User: A tyrosine on one helix stands out at this site on the phosphocarrier protein HPr from Planctomycetaceae. How does an antibody Fv meet it?

The target sequence: MQESVCRQNVTVKMKQGLHLRPISEIVRISRNYACDFKISNGSRSGNAKEIYDLLELKAMPETELVLEANGDDANKLIEEIVSFFESGYKKFEETIDPSD

The starting Fv: VH: EVQLVESGGGLVQPGGSLRLSCAASGFTLSSYLMHWVRQAPGKGLEWVASIYAPGNWKYYADSVKGRFTISADTSKNTAYLQMNSLRAEDTAVYYCARDDRKGYLPYWGQGTLVTVSS VL: DIQMTQSPSSLSASVGDRVTITCRASQSIFNDLAWYQQKPGKAPKLLIYSASSLQSGVPSRFSGSRSGTDFTLTISSLQPEDFATYYCQQYLSLPFTFGQGTKVEIK

Folding the sequences together gives this model.
């Protein structure tokens, strides 16, 4: 039997928090896999294949998030997402506004 | 009924500034991503900027970064686009739009014309 | 960035013709593709979302389909009010990008 649940913690290293640019990439990665995937910020939880679910986590910088994937290839999905949170996110870090 | 009304367009010299407003009604602005999309005369549509007000998360096309600032006043249910250092290529009709919580845009304002010319 | 290549740039057609417009994404966007109609002096109007779902109030002669990264808008029987410019848009990720447009003109 394949592993039915894969769970991992990650830290939000994005200086602006888990905002739309990194969220869009997480959704893109997640939609390549058939497994269920959710991300939790404490009591807030969202489907990682839906942009607004992840926006509404309201994850600030340095927040620890729980990744949970269930189904075939869940381990591969989690590995790819962990790699994104550890380093891949840097390509999606926006230059901040001059006044914001 | 969802409505979006842009205002603040006009004629301005290169290097000048304008502030566009998008007054929203029929929904709570902070529940949605709000977008500015522009269209130069005779040209196609170009996404310019977006804001998610709850996180104060702001996003810009490369062509306007450092010159334009998107903002929102949730108490007035209004989004803004502050345009500084305007160039001739910024001449366009500017639309504000609200997505349907997925990224496609069912709601658009009527547009406001910005002309940057000597 | 995801580029949307739309073809043709323009076409001429008669009332009653079947019209097909295509849009190709530079990478997978799944079904995150919308089609808009724009008439001169007006804001764009959403026709199709999620590649093939018809927006409320849009006539059933409009339809959308997807094959991989190729997307098609079809008007089964062109009406006088359908002479307009049509745009596709991807909404998977920022920057949101539009095709360059297809102008449908009276033959």
């Amino acid at each position: 039997m394949q592993e039915s649940v894969c769970r991992q913690n990650v830290t939000v290293k994005m200086k602006q928090g888990l905002h739309l640019r990194p969220i869009s990439e997480i959704v893109r990665i997640s939609r390549n896999y058939a497994c269920d995937f959710k991300i939790s910020n404490g009591s807030r939880s969202g489907n990682a294949k839906e942009i607004y679910d992840l926006l509404e986590l309201k994850a600030m910088p340095e927040t620890e998030l729980v990744l949970e994937a269930n189904g075939d290839d869940a381990n591969k999905l989690i590995e790819e997402i962990v790699s994104f949170f550890e380093s891949g996110y840097k390509k999606f870090e926006e230059t901040i506004d001059p006044s914001d | 009924e969802v409505q979006l009304v842009e205002s603040g367009g006009g004629l301005v010299q290169p290097g000048g500034s304008l502030r566009l407003s998008c007054a929203a009604s029929g929904f709570t602005l902070s529940s949605y991503l709000m977008h500015w999309v522009r269209q130069a005369p005779g040209k196609g549509l170009e996404w310019v900027a977006s804001i998610y007000a709850p996180g104060n998360w702001k996003y810009y096309a490369d062509s306007v970064k450092g010159r334009f600032t998107i903002s929102a006043d949730t108490s007035k249910n209004t989004a803004y686009l502050q345009m500084n250092s305007l160039r001739a290529e910024d001449t366009a009709v500017y639309y504000c739009a609200r997505d349907d919580r997925k990224g496609y845009l069912p709601y658009w304002g009527q547009g406001t014309l910005v002309t940057v010319s000597s | 960035d995801i580029q949307m290549t739309q073809s043709p740039s323009s076409l001429s057609a008669s009332v009653g013709d079947r019209v097909t417009i295509t849009c190709r994404a530079s990478q997978s966007i799944f079904n995150d593709l919308a089609w808009y109609q724009q008439k001169p002096g007006k804001a764009p109007k959403l026709l199709i979302y999620s590649a093939s779902s018809l927006q409320s109030g849009v006539p059933s002669r409009f339809s959308g389909s997807r094959s991989g990264t190729d997307f098609t808008l079809t008007i089964s029987s062109l009406q006088p009010e359908d002479f307009a410019t049509y745009y596709c848009q991807q909404y998977l990720s920022l920057p949101f990008t539009f095709g360059q447009g297809t102008k449908v003109e009276i033959k």

Advisor: That tyrosine is Y52, and H:L33, H:D99 and H:R101 gather around it. H: and L: mark the heavy and light chains, target residues have no prefix, and numbering is sequential along each chain. Nearby, H:W57 and H:Y59 lie against the loop and helix carrying H19 and L20, while the light chain faces R21, R28 and R31. All structures and outcomes here come from comparing computed interfaces, not from measurement.

User: The first trial is H:L33Y/H:D99I. H:L33 lies against L20, Y52 and L55, with a backbone hydrogen bond to Y52, and H:D99 also bonds to Y52. What happens?

Advisor: The pair scores far below the start, and no reliable complex is predicted. Crowding by the tyrosine or loss of the aspartate's bond could be responsible.

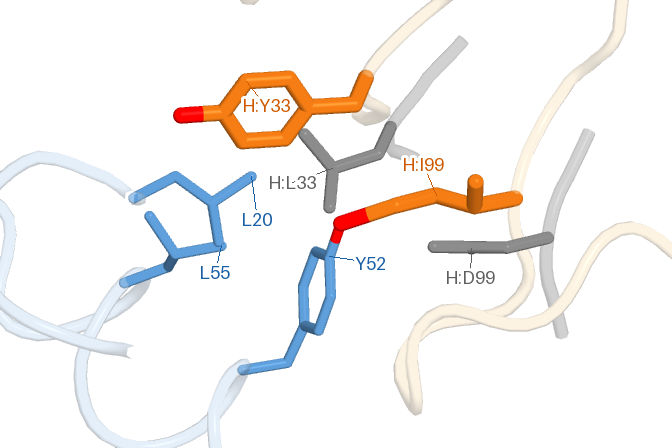
H:L33Y/H:D99I near L20, Y52 and L55, with old side chains gray, new ones orange and target residues blue. The close-ups each come from a single predicted structure, whose polar contacts are dashed; the text follows the consensus of the predictions, so the two can differ.

User: What about H:Y32L/L:S93G? The original residues only graze Y52 and S24, respectively.

Advisor: It underperforms in silico. The replacements graze the same residues, and H:Y60 loses its hydrogen bond to D97. The local contacts offer no clear explanation.

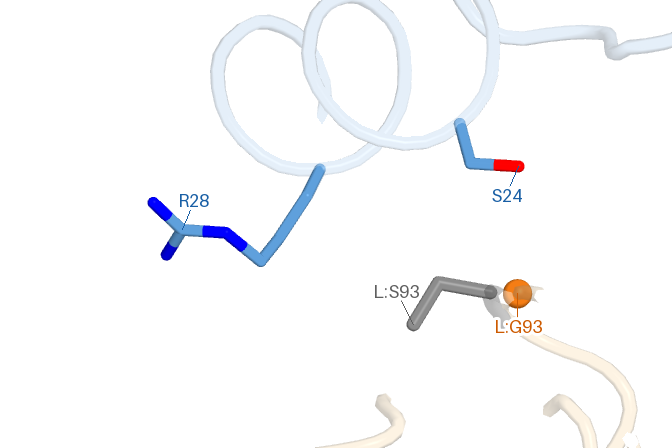
L:S93G with S24 and R28.

User: H:W57 covers L18, H19 and L55 and hydrogen-bonds to the Q16 backbone. How does H:W57T fare?

Advisor: It outperforms the start in silico and becomes the current lead. The threonine touches H19 and L20 and bonds to the L20 backbone, which H:Y59 stops doing. H:Y52 gains contact with the target's Y52 and a hydrogen bond to E56, while the H:R101 salt bridge to E56 and the H:Y60 bond to D97 disappear. The smaller side chain may let this loop settle differently.

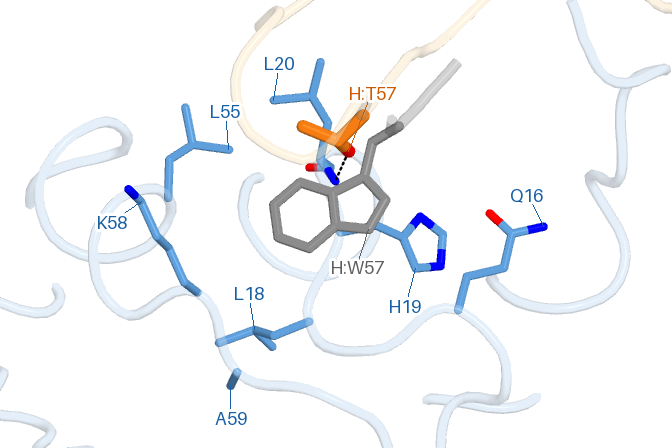
H:W57T with Q16, L18, H19, L20 and L55.

User: And H:T57N, replacing the threonine that now meets H19 and L20?

Advisor: That is predicted to be highly damaging. Asparagine touches only H19, H:Y59 reclaims the L20 backbone but loses a bond to R21, and H:Y52 no longer leans on Y52 or E56. Being small and polar seems insufficient: this arrangement may depend on threonine's branched shape.

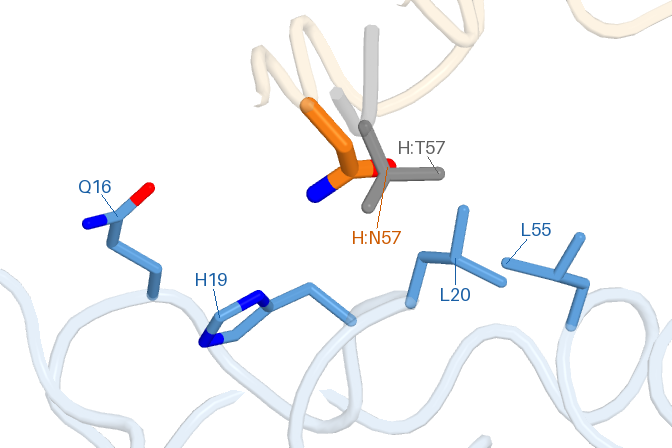
H:T57N with Q16, H19, L20 and L55.

User: In the current lead, H:L33 still meets L20, Y52 and L55, and H:R101 rests on Y52. What does H:L33I/H:R101N do?

Advisor: It underperforms badly, leaving no trustworthy placement of the Fv. Isoleucine branches closer to the backbone than leucine, and asparagine is much shorter than arginine, so either might spoil the fit around Y52.

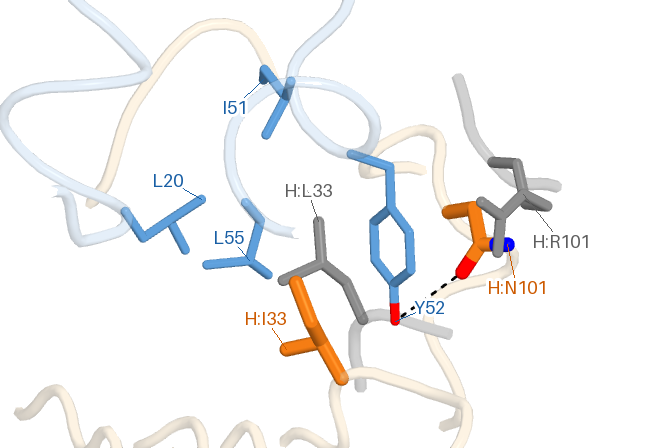
H:L33I/H:R101N with L20, I51, Y52 and L55.

User: L:F30 lies against R31 and N32. What comes of L:F30D?

Advisor: It is predicted to be tolerated, with no real change, so the current lead stays. The aspartate forms a salt bridge with R31, which plausibly offsets the lost ring contact.

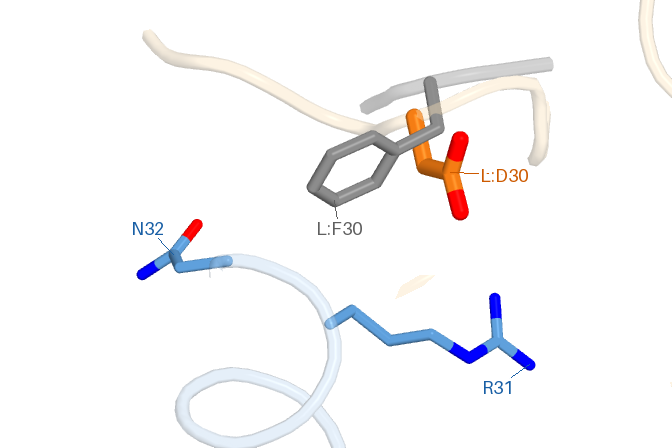
L:F30D with R31 and N32.

User: H:G55M/H:G103L replaces glycines that have no steady contact with the target. What is the result?

Advisor: The pair is predicted to be advantageous and becomes the current lead. H:M55 reaches K58, H:L103 meets I51, and the Fv shifts. H:Y59 now bonds to H19 and the L20 backbone, and H:R101 regains its bridge to E56, while H:Y52 lets go of Y52 and E56. Covering more nonpolar surface probably helps, though neither mutation can be credited alone.

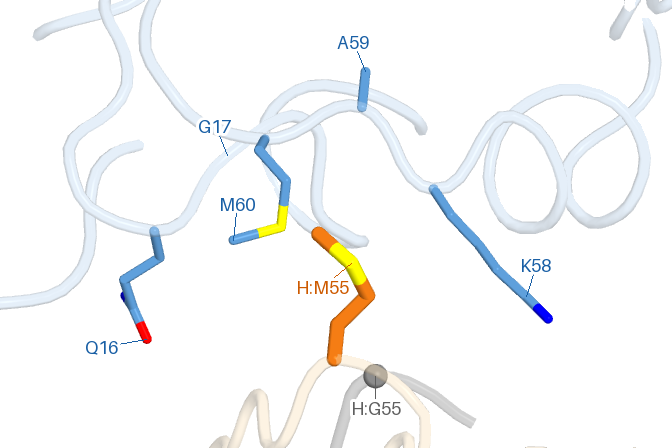
H:G55M with Q16, G17, K58, A59 and M60.

User: With H:R101 on Y52 and bridging to E56, and L:L94 against L20 and R21, how does H:R101Y/L:L94F compare?

Advisor: It scores below the current lead. The tyrosine keeps contact with Y52 but cannot form the salt bridge. L:F94 touches only R21, leaving L20 to L:F96, and H:Y59 loses its H19 bond and E94 contact. Both the missing charge and the bulkier light-chain residue are plausible causes.

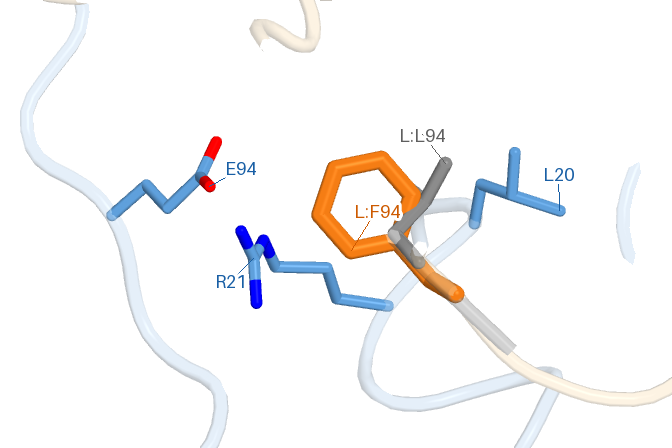
L:L94F with L20, R21 and E94.

User: Suppose the combination is H:D99N/L:L94F, changing the aspartate bonded to Y52 and that same leucine by L20 and R21?

Advisor: This underperforms in silico. The asparagine hardly reaches Y52, and L:F94 now touches L20 but not R21. H:Y59 again loses its H19 bond and E94 contact. That recurrence suggests the phenylalanine disturbs its heavy-chain neighbor, although the lost bond to Y52 may also count.

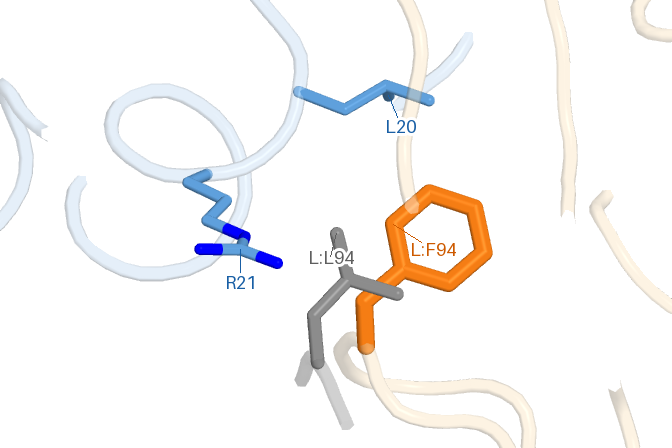
L:L94F with L20 and R21.

User: H:M55 rests on K58, and L:F30 on R28 and R31. What about H:M55Q/L:F30Y?

Advisor: It scores level with the current lead and is not carried forward. The glutamine trades K58 for contact with H19 and a bond to the L18 backbone. The tyrosine keeps both arginines and adds a bond to N32, while H:Y59 leaves E94. Gains and losses appear to balance.

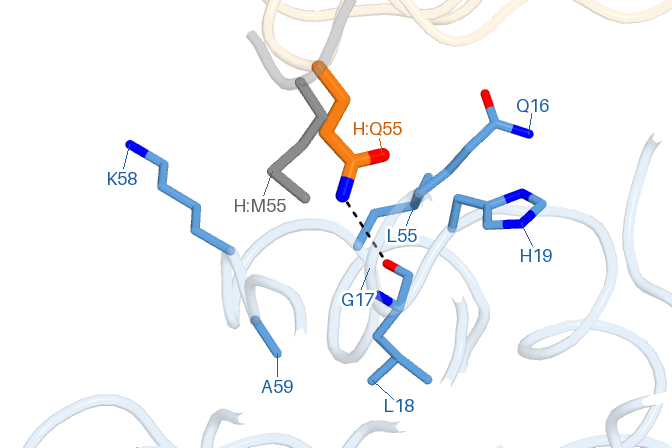
H:M55Q with L18, H19 and K58.

User: H:M55D/H:Y59Q changes the methionine on K58 and a tyrosine that touches H19, L20, R21 and E94, bonding to H19 and the L20 backbone. How does it do?

Advisor: It is predicted to be damaging. The aspartate only brushes L55, and the glutamine keeps L20 and R21 without either hydrogen bond. The Fv shifts, with L:F30 leaving R28 and L:L94 leaving R21. Shorter side chains may simply fail to span these gaps.

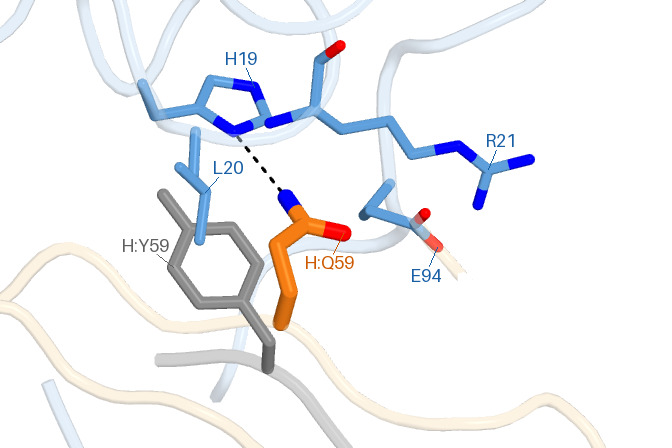
H:Y59Q with H19, L20, R21 and E94.

User: And H:K58D/H:R101F? The lysine just skims E94 and D100, while the arginine contacts Y52 and E56.

Advisor: It falls far below the current lead, with no dependable binding geometry predicted. An aspartate near acidic E94 and D100 could be repelled, and phenylalanine cannot pair with E56, but these are inferences from chemistry alone.

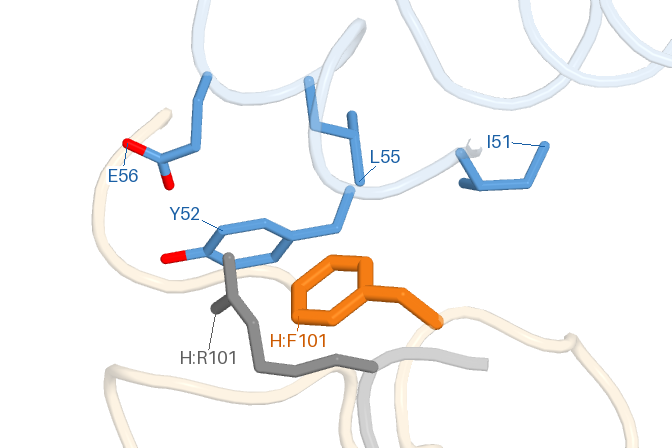
H:R101F with I51, Y52, L55 and E56.

User: H:L103 sits on I51, and L:L94 on L20 and R21. Where does H:L103M/L:L94D land?

Advisor: Below the current lead. The methionine touches I51 and Y52, the aspartate bridges to R21, and L:F96 moves onto L20. Despite the new contacts, placing a charge beside nonpolar L20 may cost more than the bridge returns. The methionine's share is unresolved.

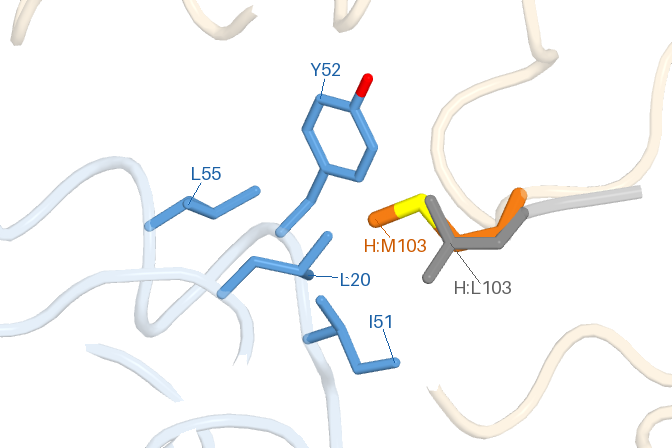
H:L103M with L20, I51, Y52 and L55.

User: H:Y59N/H:D99F replaces the tyrosine spanning H19, L20, R21 and E94, along with the aspartate bonded to Y52. What is predicted?

Advisor: The pair underperforms by a wide margin. The asparagine bonds to H19 and E94 but abandons L20 and R21, and the phenylalanine touches Y52 without a hydrogen bond. H:T57 and H:K58 pick up Q16, and L:F30 loses R28. The new contacts seem poor substitutes for the ring over L20 and the polar partner for Y52.

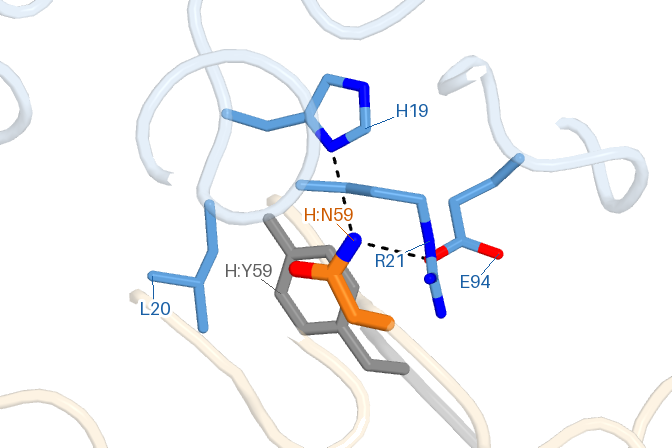
H:Y59N with H19, L20, R21 and E94.

User: In the current lead, H:T57 touches only H19, and L:S53 has no steady target contact. What does H:T57W/L:S53T give?

Advisor: It scores above the current lead and takes its place. The tryptophan again covers L18, H19 and L55 and bonds to the Q16 backbone, while H:Y59 leaves E94 and L:T53 stays clear of the target. Threonine had already lost its L20 bond in the shifted complex, so the larger ring may now be more useful. An indirect contribution from L:S53T cannot be excluded.

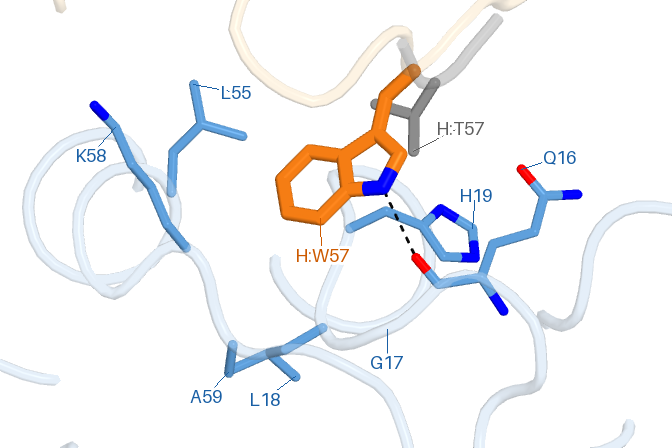
H:T57W with Q16, L18, H19 and L55.

User: What about H:P54E/H:R101F? The proline scarcely meets K58, and the arginine still contacts Y52 and E56.

Advisor: The prediction is severe damage. The glutamate bridges to K58 and the phenylalanine lies on Y52 and L55, but the E56 bridge is gone, and H:L33 loses Y52 and L55, backbone bond included. The ring may displace H:L33, or removing the proline may reshape its own loop.

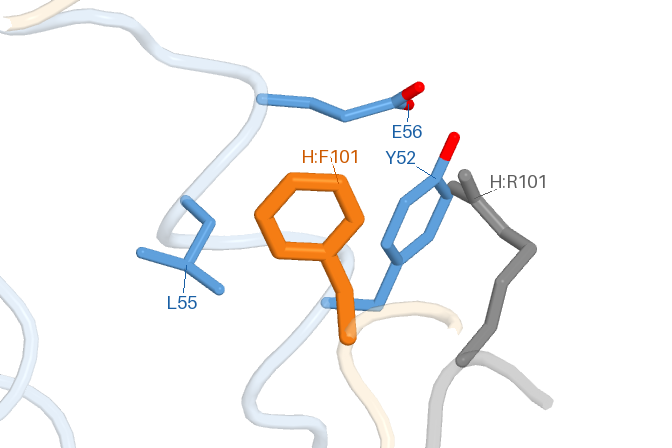
H:R101F with Y52, L55 and E56.

User: L:F30 lies on R28 and R31, and L:S93 hydrogen-bonds to R28. How does L:F30L/L:S93N fare?

Advisor: It is predicted to be tolerated without gain, so the current lead stands. Leucine keeps both arginine contacts. The asparagine loses the R28 bond and only skirts S24, but L:L92 settles against R28, perhaps compensating.

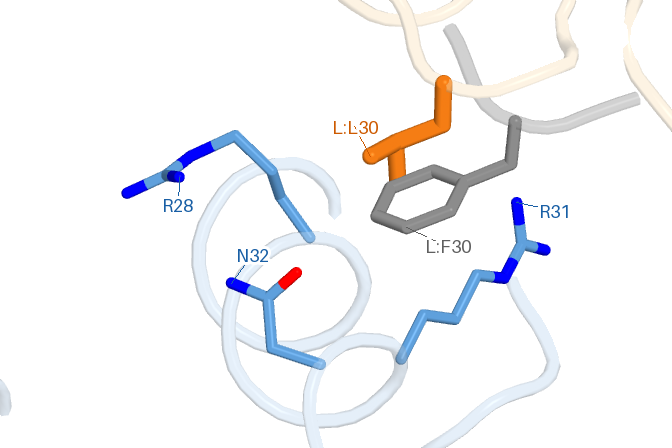
L:F30L with R28, R31 and N32.

User: Which design comes out best overall?

Advisor: The one carrying H:G55M/H:G103L/L:S53T, with position H:57 back to tryptophan. It scores far above the start and its interface is confidently predicted, though real binding is unknown.

Its sequence: VH: EVQLVESGGGLVQPGGSLRLSCAASGFTLSSYLMHWVRQAPGKGLEWVASIYAPMNWKYYADSVKGRFTISADTSKNTAYLQMNSLRAEDTAVYYCARDDRKLYLPYWGQGTLVTVSS VL: DIQMTQSPSSLSASVGDRVTITCRASQSIFNDLAWYQQKPGKAPKLLIYSASTLQSGVPSRFSGSRSGTDFTLTISSLQPEDFATYYCQQYLSLPFTFGQGTKVEIK

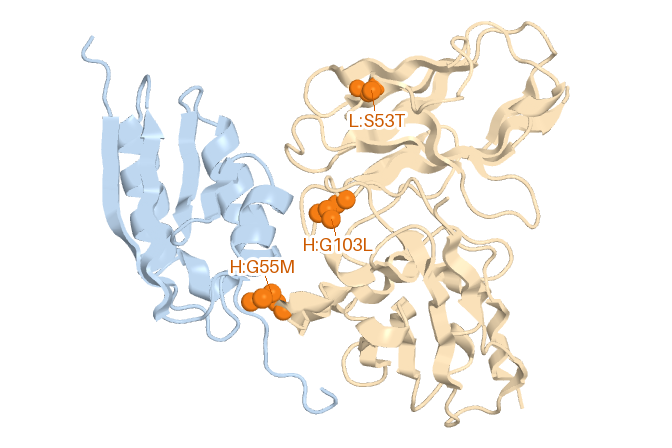
The final complex, with the target pale blue, the binder pale orange and side chains that differ from the start as orange spheres.

User: What does this target want from a binder?

Advisor: The predictions favor surrounding Y52 with leucine at H:33, a hydrogen-bonding aspartate at H:99 and an arginine at H:101 that also reaches E56. Every trial altering these underperforms, though always with a second mutation present.

They also favor nonpolar cover nearby: leucine at H:103 over L20, I51 and Y52, leucine at L:94 against L20 and R21, and tyrosine at H:59 bonding to H19 and the L20 backbone. H:55 suits a long side chain, either methionine reaching K58 and M60 or, apparently, glutamine. H:57 depends on context, with threonine favored in the starting design and tryptophan in the shifted complex. L:30 is permissive, accepting aromatic, aliphatic or acidic residues beside R31, which also pairs with L:D32.

The predictions argue against asparagine at H:57 and, less directly, against smaller polar residues at H:59, uncharged residues at H:101, and phenylalanine or aspartate at L:94. Above all, they discourage trading an established fit for a new salt bridge, since no trial that introduces an acidic residue to form one comes out ahead.